# Mutating a minibinder against a Hyphomicrobiales transcriptional regulator

The target is a transcriptional regulator from Hyphomicrobiales.

Target sequence: MTPIARPVTDYVEKAATAWDGAAPDWIVVLAEACSKSSQSAVAKKVGYSAPTLSAVLGNAYKGNMAKVEEAVRWQLIGETVPCPQLGTMRKTECQEWQEKPYAATSSHRVAMFRACRDGCPYSRITINTEKDA

Starting binder sequence: SMSDFEWMKELAKQAEPSLSPREQRQMGDMIDYFGYGPDGPAARYYSERDLKRMARRNRYMREIYDYWMGDDD

A model of the two together, with the target as the first chain:
């Protein structure tokens, strides 16, 4: 006997229903991404399992929802800044560079440390917070 | 149309006459794994590798597995 046909999931409608029409923006982005490719492909991209993303879209995930949100924003939303030193990069990459301590391991590492502290409009480092090593 | 969980349960009903008692338990565990996700009881005892092994041996479990995991890498 042939197995019954797979469901065709409208992920945007699923999330809208499960979140009572008040789905956060990152949930809508997640649902749209699943619709454009597949739930399993999006799961791999954001670093979660497909069942986890299904529970998140269904407003039924009992784990750390904020961590899933962070992963979705990092991998799917991808807000960018035009780094003066390296060109366009994601905001999360920009933050990672800002948080790196001084290290003279390469001229590139030194240049980035200094660029983030020398008037970059996207830097959140204060002079009092970051003292040269 | 039919939700993922309803579909899996209907598939299990369709499969039941052809499943051994062990396969019936495995089918239920697979449905719980995919249906309840990492917070469900099945996630404590089964890895994705275990489920893939089950799917290789049973066409109904393979249909569930392929639906959830099925764009092969």
């Amino acid at each position: 006997m042939t197995p019954i046909a797979r469901p065709v999931t409208d992920y945007v409608e699923k999330a809208a229903t499960a979140w009572d029409g008040a789905a956060p923006d990152w949930i809508v982005v997640l649902a749209e991404a699943c619709s454009k490719s597949s739930q399993s492909a999006v799961a791999k991209k954001v670093g979660y399992s497909a069942p986890t993303l299904s529970a998140v879209l269904g407003n039924a995930y009992k784990g750390n929802m904020a961590k899933v949100e962070e992963a979705v924003r990092w991998q799917l939303i991808g807000e960018t800044v035009p780094c003066p030193q390296l060109g366009t990069m994601r905001k999360t990459e920009c933050q990672e560079w800002q948080e790196k301590p001084y290290a003279a391991t390469s001229s590139h590492r030194v240049a980035m440390f200094r660029a983030c502290r020398d008037g970059c409009p996207y830097s959140r480092i204060t002079i009092n917070t970051e003292k040269d090593a | 149309s039919m939700s993922d969980f309803e579909w899996m349960k209907e598939l299990a009903k369709q499969a039941e006459p052809s499943l051994s008692p062990r396969e019936q338990r495995q089918m239920g565990d697979m449905i719980d794994y995919f249906g309840y996700g990492p917070d469900g009881p099945a996630a404590r005892y089964y890895s994705e590798r275990d489920l893939k092994r089950m799917a290789r041996r049973n066409r109904y479990m393979r249909e569930i597995y392929d639906y959830w995991m099925g764009d092969d890498d």

All structures and binding outcomes here are computed predictions, not measurements.

## Trial 1: aspartate 4 to asparagine, phenylalanine 34 to leucine, glutamate 63 to glutamine

In the starting binder, our first incumbent, Asp4 hydrogen-bonds to target Thr9, Phe34 rests on target Pro51, and Glu63 forms a salt bridge with target Arg6. The mutations are predicted to diminish binding sharply and are discarded. No reliable pose emerges, perhaps partly because neutral glutamine cannot preserve the salt bridge.

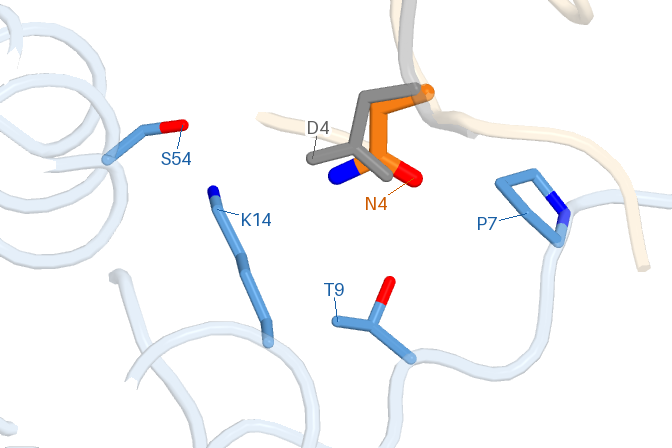
Aspartate 4 to asparagine near target Thr9 and Lys14, with the old side chain gray, the new orange and target residues blue. Here and below, any dashes link polar atoms that lie close in one sampled model; the discussion ignores those that don't recur across predictions.

## Trial 2: leucine 11 to tyrosine, tryptophan 68 to histidine

Binder Leu11 touches target Pro3, while Trp68 covers target Ala50, Pro51 and Ser54. This pair is expected to hurt badly and is dropped. The binder's placement becomes uncertain; tyrosine may crowd Pro3, but neither mutation is tested alone.

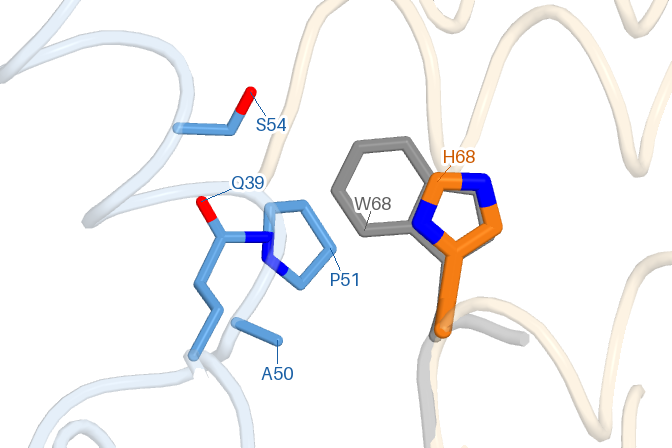
Tryptophan 68 to histidine, overlaid on the incumbent's pose near target Ala50, Pro51 and Ser54.

## Trial 3: glycine 37 to isoleucine, arginine 59 to phenylalanine, aspartate 71 to tyrosine

Binder Gly37 grazes target Pro51, Arg59 hydrogen-bonds to the target's Met1 backbone, and Asp71 has no steady partner. The set is predicted to be strongly deleterious, so the incumbent stays. No dependable complex appears; branched isoleucine might strain the loop that glycine allows.

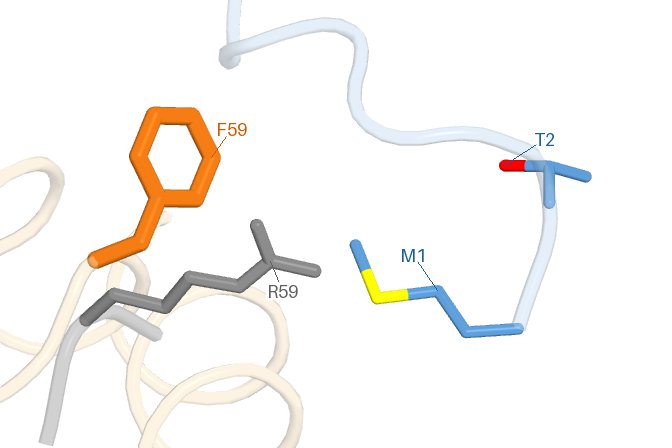
Arginine 59 to phenylalanine beside target Met1 and Thr2.

## Trial 4: tryptophan 7 to isoleucine, aspartate 39 to histidine, tyrosine 67 to glutamine

Binder Trp7 and Tyr67 lie against target Arg6 and Pro7. Trp7 also hydrogen-bonds to the target backbone at Ile4 and Ala5, as Asp39 does at target Lys62. A large predicted loss of binding rules this variant out. Its pose is unresolved, plausibly because two aromatic surfaces disappear together.

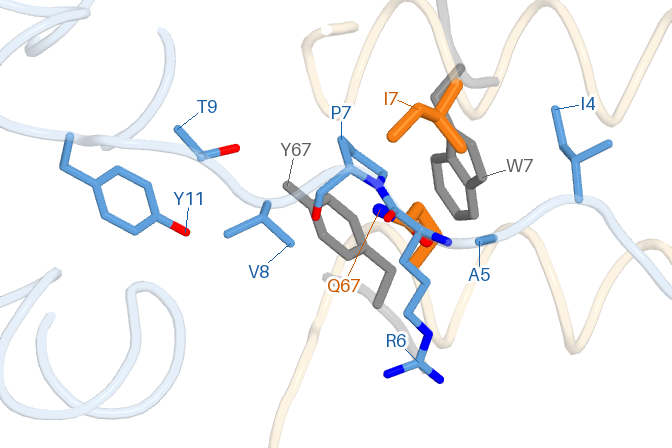
Tryptophan 7 to isoleucine and tyrosine 67 to glutamine, overlaid near target Arg6 and Pro7.

## Trial 5: tryptophan 7 to alanine, leucine 11 to methionine, tyrosine 60 to valine

Binder Leu11 and Tyr60 share target Pro3, and Trp7 holds the adjoining stretch. These mutations are expected to hurt greatly and are rejected. Without a trustworthy pose, we can only infer that alanine and valine leave gaps where rings sat.

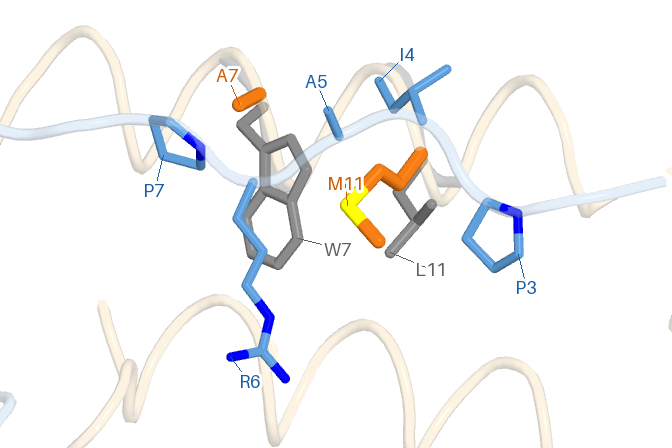
Tryptophan 7 to alanine and leucine 11 to methionine, overlaid along target Pro3 through Pro7.

## Trial 6: glutamine 14 to proline, phenylalanine 34 to tryptophan, tyrosine 60 to glutamine

Binder Gln14 hydrogen-bonds to the target backbone at Thr2 and Ile4; Phe34 meets target Pro51, and Tyr60 target Pro3. The combination is predicted to be highly deleterious and is set aside. Docking is uncertain. Proline cannot make glutamine's hydrogen bonds and may distort the first helix.

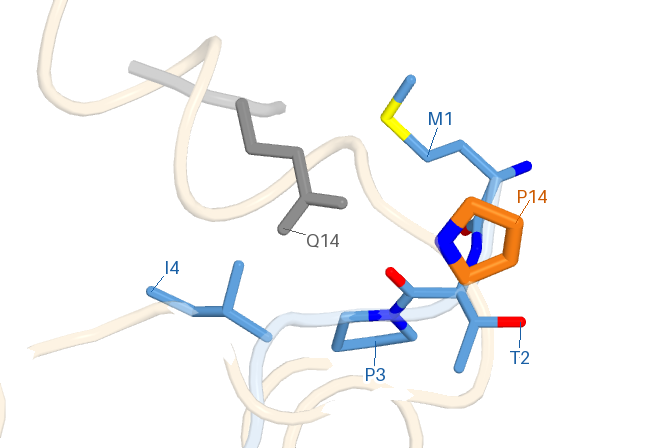
Glutamine 14 to proline, overlaid near target Met1 through Ile4.

## Trial 7: phenylalanine 34 to tyrosine, aspartate 39 to glutamine

Binder Phe34 contacts target Pro51, and Asp39 bonds to the target's Lys62 backbone. The pair is predicted to be neutral, leaving the incumbent in place. Tyrosine retains the proline contact, while glutamine touches Lys62 without the hydrogen bond, suggesting that bond is dispensable.

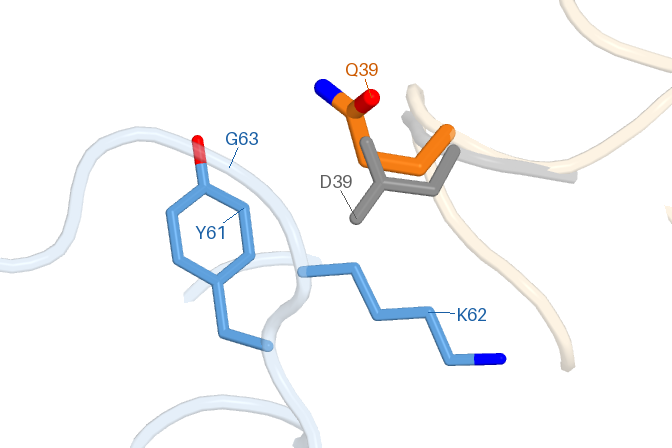
Aspartate 39 to glutamine beside target Tyr61, Lys62 and Gly63.

## Trial 8: arginine 59 to isoleucine, methionine 69 to valine

Binder Arg59 lies against target Met1 and bonds to its backbone, while Met69 brushes target Ser40. Little change in binding is expected, and neither mutation is kept. Both replacements only skim those partners, but binder Gln14 gains contact with target Ile4, possibly compensating.

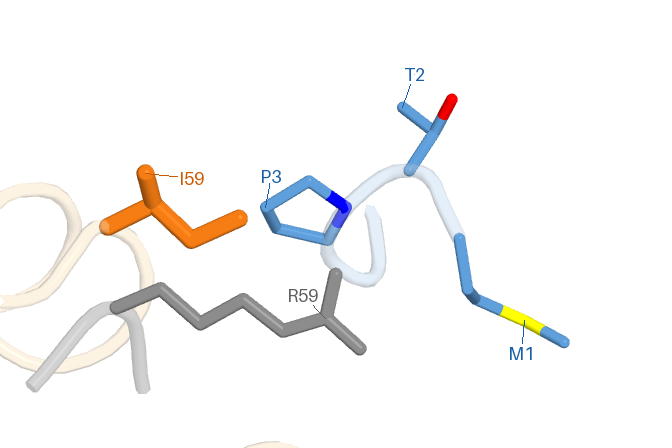
Arginine 59 to isoleucine near target Met1 through Pro3.

## Trial 9: serine 1 to asparagine, tyrosine 60 to tryptophan, glutamate 63 to alanine

Binder Ser1 has no lasting contact, Tyr60 meets target Pro3, and Glu63 pairs with target Arg6. The mutations are predicted to diminish binding severely and are dropped. No clear pose remains; the missing charge or the bulkier ring could be responsible.

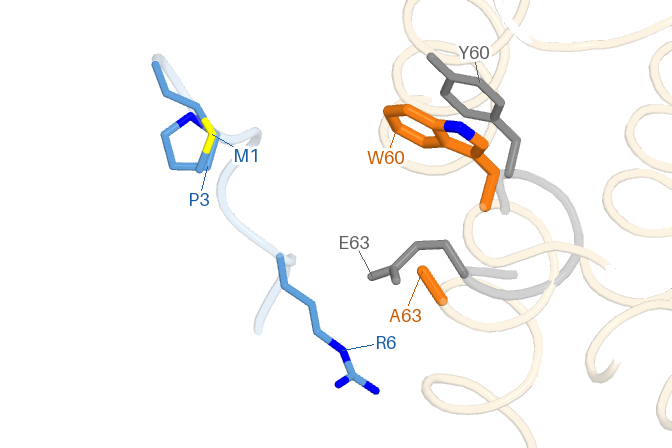
Tyrosine 60 to tryptophan and glutamate 63 to alanine near target Pro3 and Arg6.

## Trial 10: glutamate 48 to leucine, tyrosine 60 to phenylalanine, tryptophan 68 to histidine

Binder Glu48 grazes target Ser49, Tyr60 touches target Pro3, and Trp68 covers target Ala50, Pro51 and Ser54. Together the mutations are predicted to boost binding greatly, and all three enter the incumbent.

The pose shifts. Binder Leu48 settles on target Pro51, while Phe60 has no steady contact. Binder His68 hydrogen-bonds to target Ser54 and, through its own backbone, to target Gln39. Elsewhere in the binder, Asp4 gains a salt bridge to target Lys14 and Tyr36 reaches target Ala60, while Trp7 leaves target Ile4 and Arg59 loses its packing against target Met1.

Nonpolar leucine plausibly suits the proline ring, and histidine the serine hydroxyl. Yet His68 also appears in the rejected trial 2, so credit belongs to the combination.

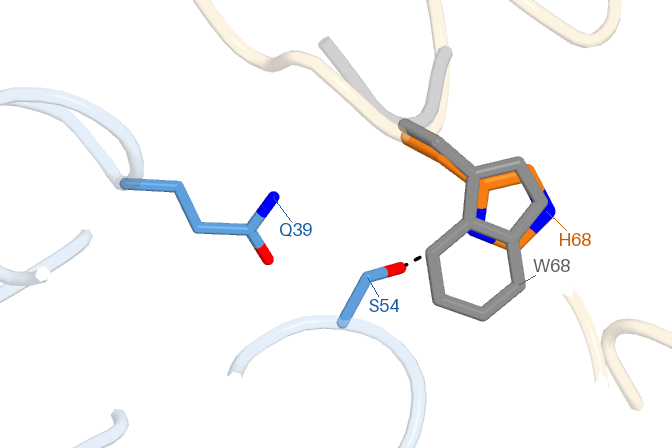
Tryptophan 68 to histidine near target Gln39 and Ser54, with the old binder overlaid on the new pose.

## Trial 11: tryptophan 7 to methionine, aspartate 71 to histidine

Binder Trp7 now bonds to the target's Ala5 backbone and lies against its Arg6 and Pro7; Asp71 hydrogen-bonds to target Ser40. The pair is expected to hurt substantially and is discarded. Placement is unreliable, perhaps because methionine lacks tryptophan's flat ring and hydrogen-bond donor.

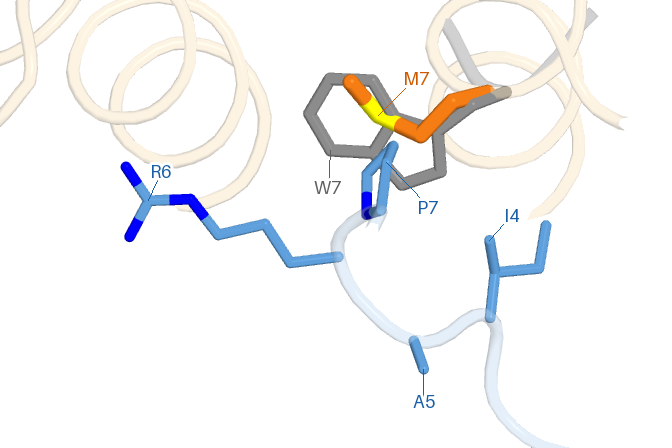
Tryptophan 7 to methionine, overlaid along target Ile4 through Pro7.

## Trial 12: tyrosine 36 to aspartate, glutamate 63 to glycine

Binder Tyr36 rests on target Ala60 and Lys62, sharing a backbone hydrogen bond with the latter; Glu63 only brushes target Arg6. Predicted to be very deleterious, this variant is rejected. It finds no convincing pose. Aspartate removes aromatic surface, and glycine may loosen the last helix.

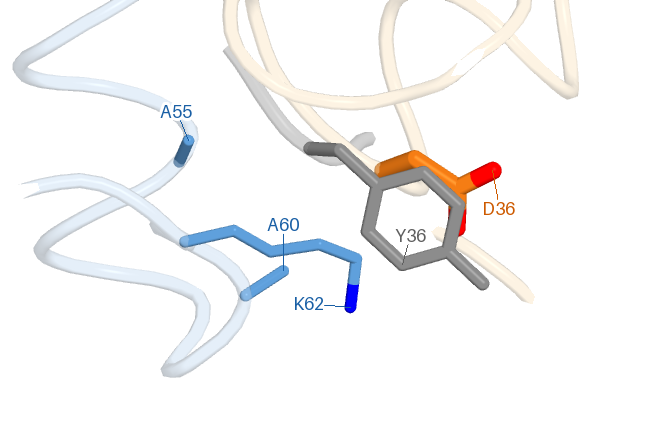
Tyrosine 36 to aspartate near target Ala60 and Lys62.

## Trial 13: aspartate 4 to lysine, tyrosine 36 to tryptophan, aspartate 73 to tyrosine

Binder Asp4 pairs with target Lys14, Tyr36 contacts target Ala60 and Lys62, and Asp73 skims target Ser37. Predicted binding falls steeply, so the incumbent stands. The complex is unresolved, although repulsion between binder Lys4 and target Lys14 is a reasonable suspect.

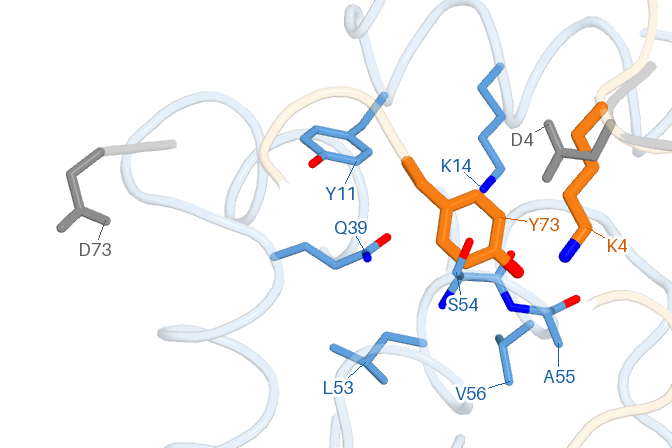
Aspartate 73 to tyrosine and aspartate 4 to lysine, overlaid with target Lys14, Gln39 and Ser54.

## Trial 14: aspartate 4 to glutamate, proline 38 to alanine, leucine 48 to isoleucine

Binder Asp4 bridges to target Lys14; Pro38 and Leu48 share target Pro51, with Pro38 also touching target Thr52. The trio is expected to hurt heavily and is dropped. No firm pose results, possibly because packing around Pro51 depends on exact shape.

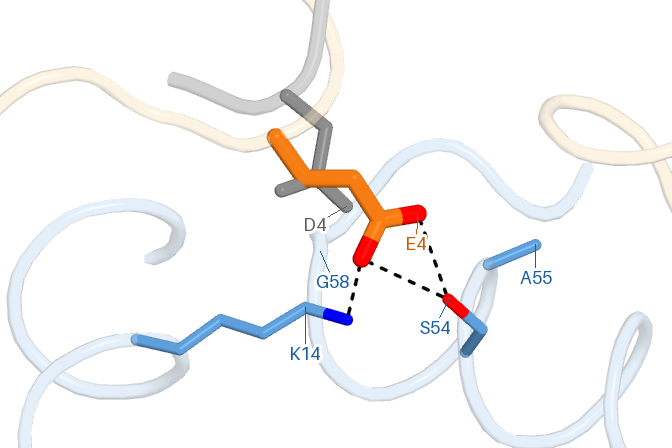
Aspartate 4 to glutamate near target Lys14, Ser54 and Ala55.

## Trial 15: aspartate 66 to glutamine, methionine 69 to leucine

Binder Asp66 lightly touches target Arg6, and Met69 lies on target Ala50 and Pro51. These mutations are predicted to diminish binding drastically and are not kept. The arrangement becomes uncertain; branched leucine may fit worse than flexible methionine, or the lost charge may matter.

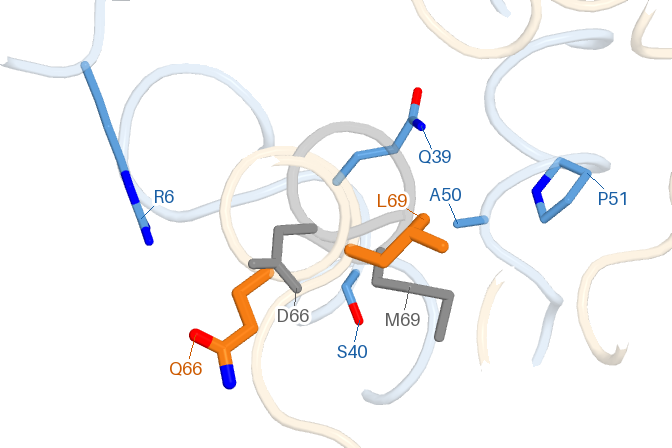
Methionine 69 to leucine and aspartate 66 to glutamine near target Arg6, Ala50 and Pro51.

## Trial 16: aspartate 4 to glutamate, aspartate 72 to glutamate

Binder Asp4 pairs with target Lys14, while Asp72 grazes target Ser38. Although charge is preserved, the pair is predicted to be strongly deleterious and is rejected. No reliable contacts explain this, but Glu4 recurs from trial 14, hinting that side-chain length matters there.

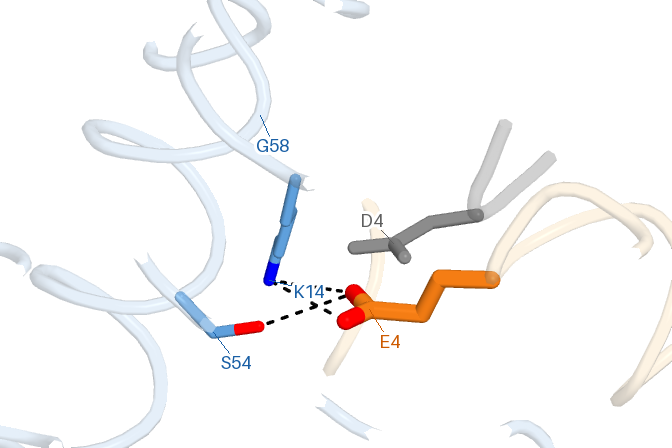
Aspartate 4 to glutamate beside target Lys14, Ser54 and Gly58.

## Trial 17: aspartate 71 to alanine, aspartate 72 to threonine

Binder Asp71 hydrogen-bonds to target Ser40, and Asp72 skims target Ser38. The pair is expected to help, and both mutations join the incumbent. Neither new residue holds a steady contact, but binder Leu11 regains target Pro3, and Arg59 lies against target Met1 and bonds to its backbone. A less acidic tail may let the binder settle differently, though local contacts do not explain the gain.

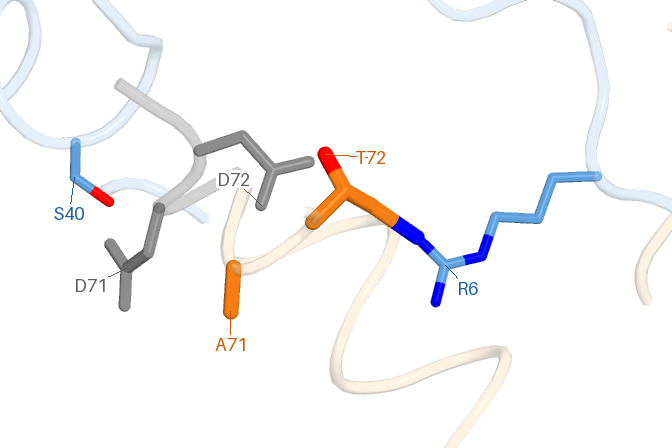
Aspartate 71 to alanine and aspartate 72 to threonine, with target Arg6 and Ser40.

## The resulting design

The best design combines the mutations of trials 10 and 17 and is predicted to bind far better than the start.

Final binder sequence: SMSDFEWMKELAKQAEPSLSPREQRQMGDMIDYFGYGPDGPAARYYSLRDLKRMARRNRFMREIYDYHMGATD

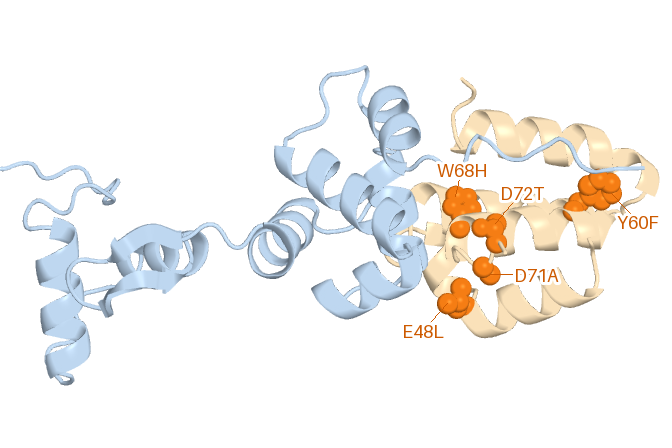
The final complex, with the target pale blue, the binder pale orange and mutated side chains as orange spheres.

## What this target wants

Along the target's N-terminal stretch, the predictions favor binder Trp7 and Gln14 for hydrogen bonds to its backbone, nonpolar Leu11 and Phe60 against target Pro3, and aromatic Tyr67 against target Arg6 and Pro7. They also favor complementary charges: a short acidic Asp4 for target Lys14, and Glu63 and Asp66 for target Arg6.

Around target Pro51, the modelled preference is a hydrophobic cluster of binder Tyr33, Phe34, Pro38, Leu48 and Met69. Nearby, polar His68 bonds to target Ser54, and aromatic Tyr36 covers target Ala60 and Lys62.

Binder positions 39 and 59 appear more tolerant, and uncharged residues are favored at 71 and 72. The predictions argue against replacing Trp7 or Tyr36, removing the acids facing target Arg6, or lengthening Asp4 or reversing its charge. Because every trial combines mutations, each single-position preference remains an inference.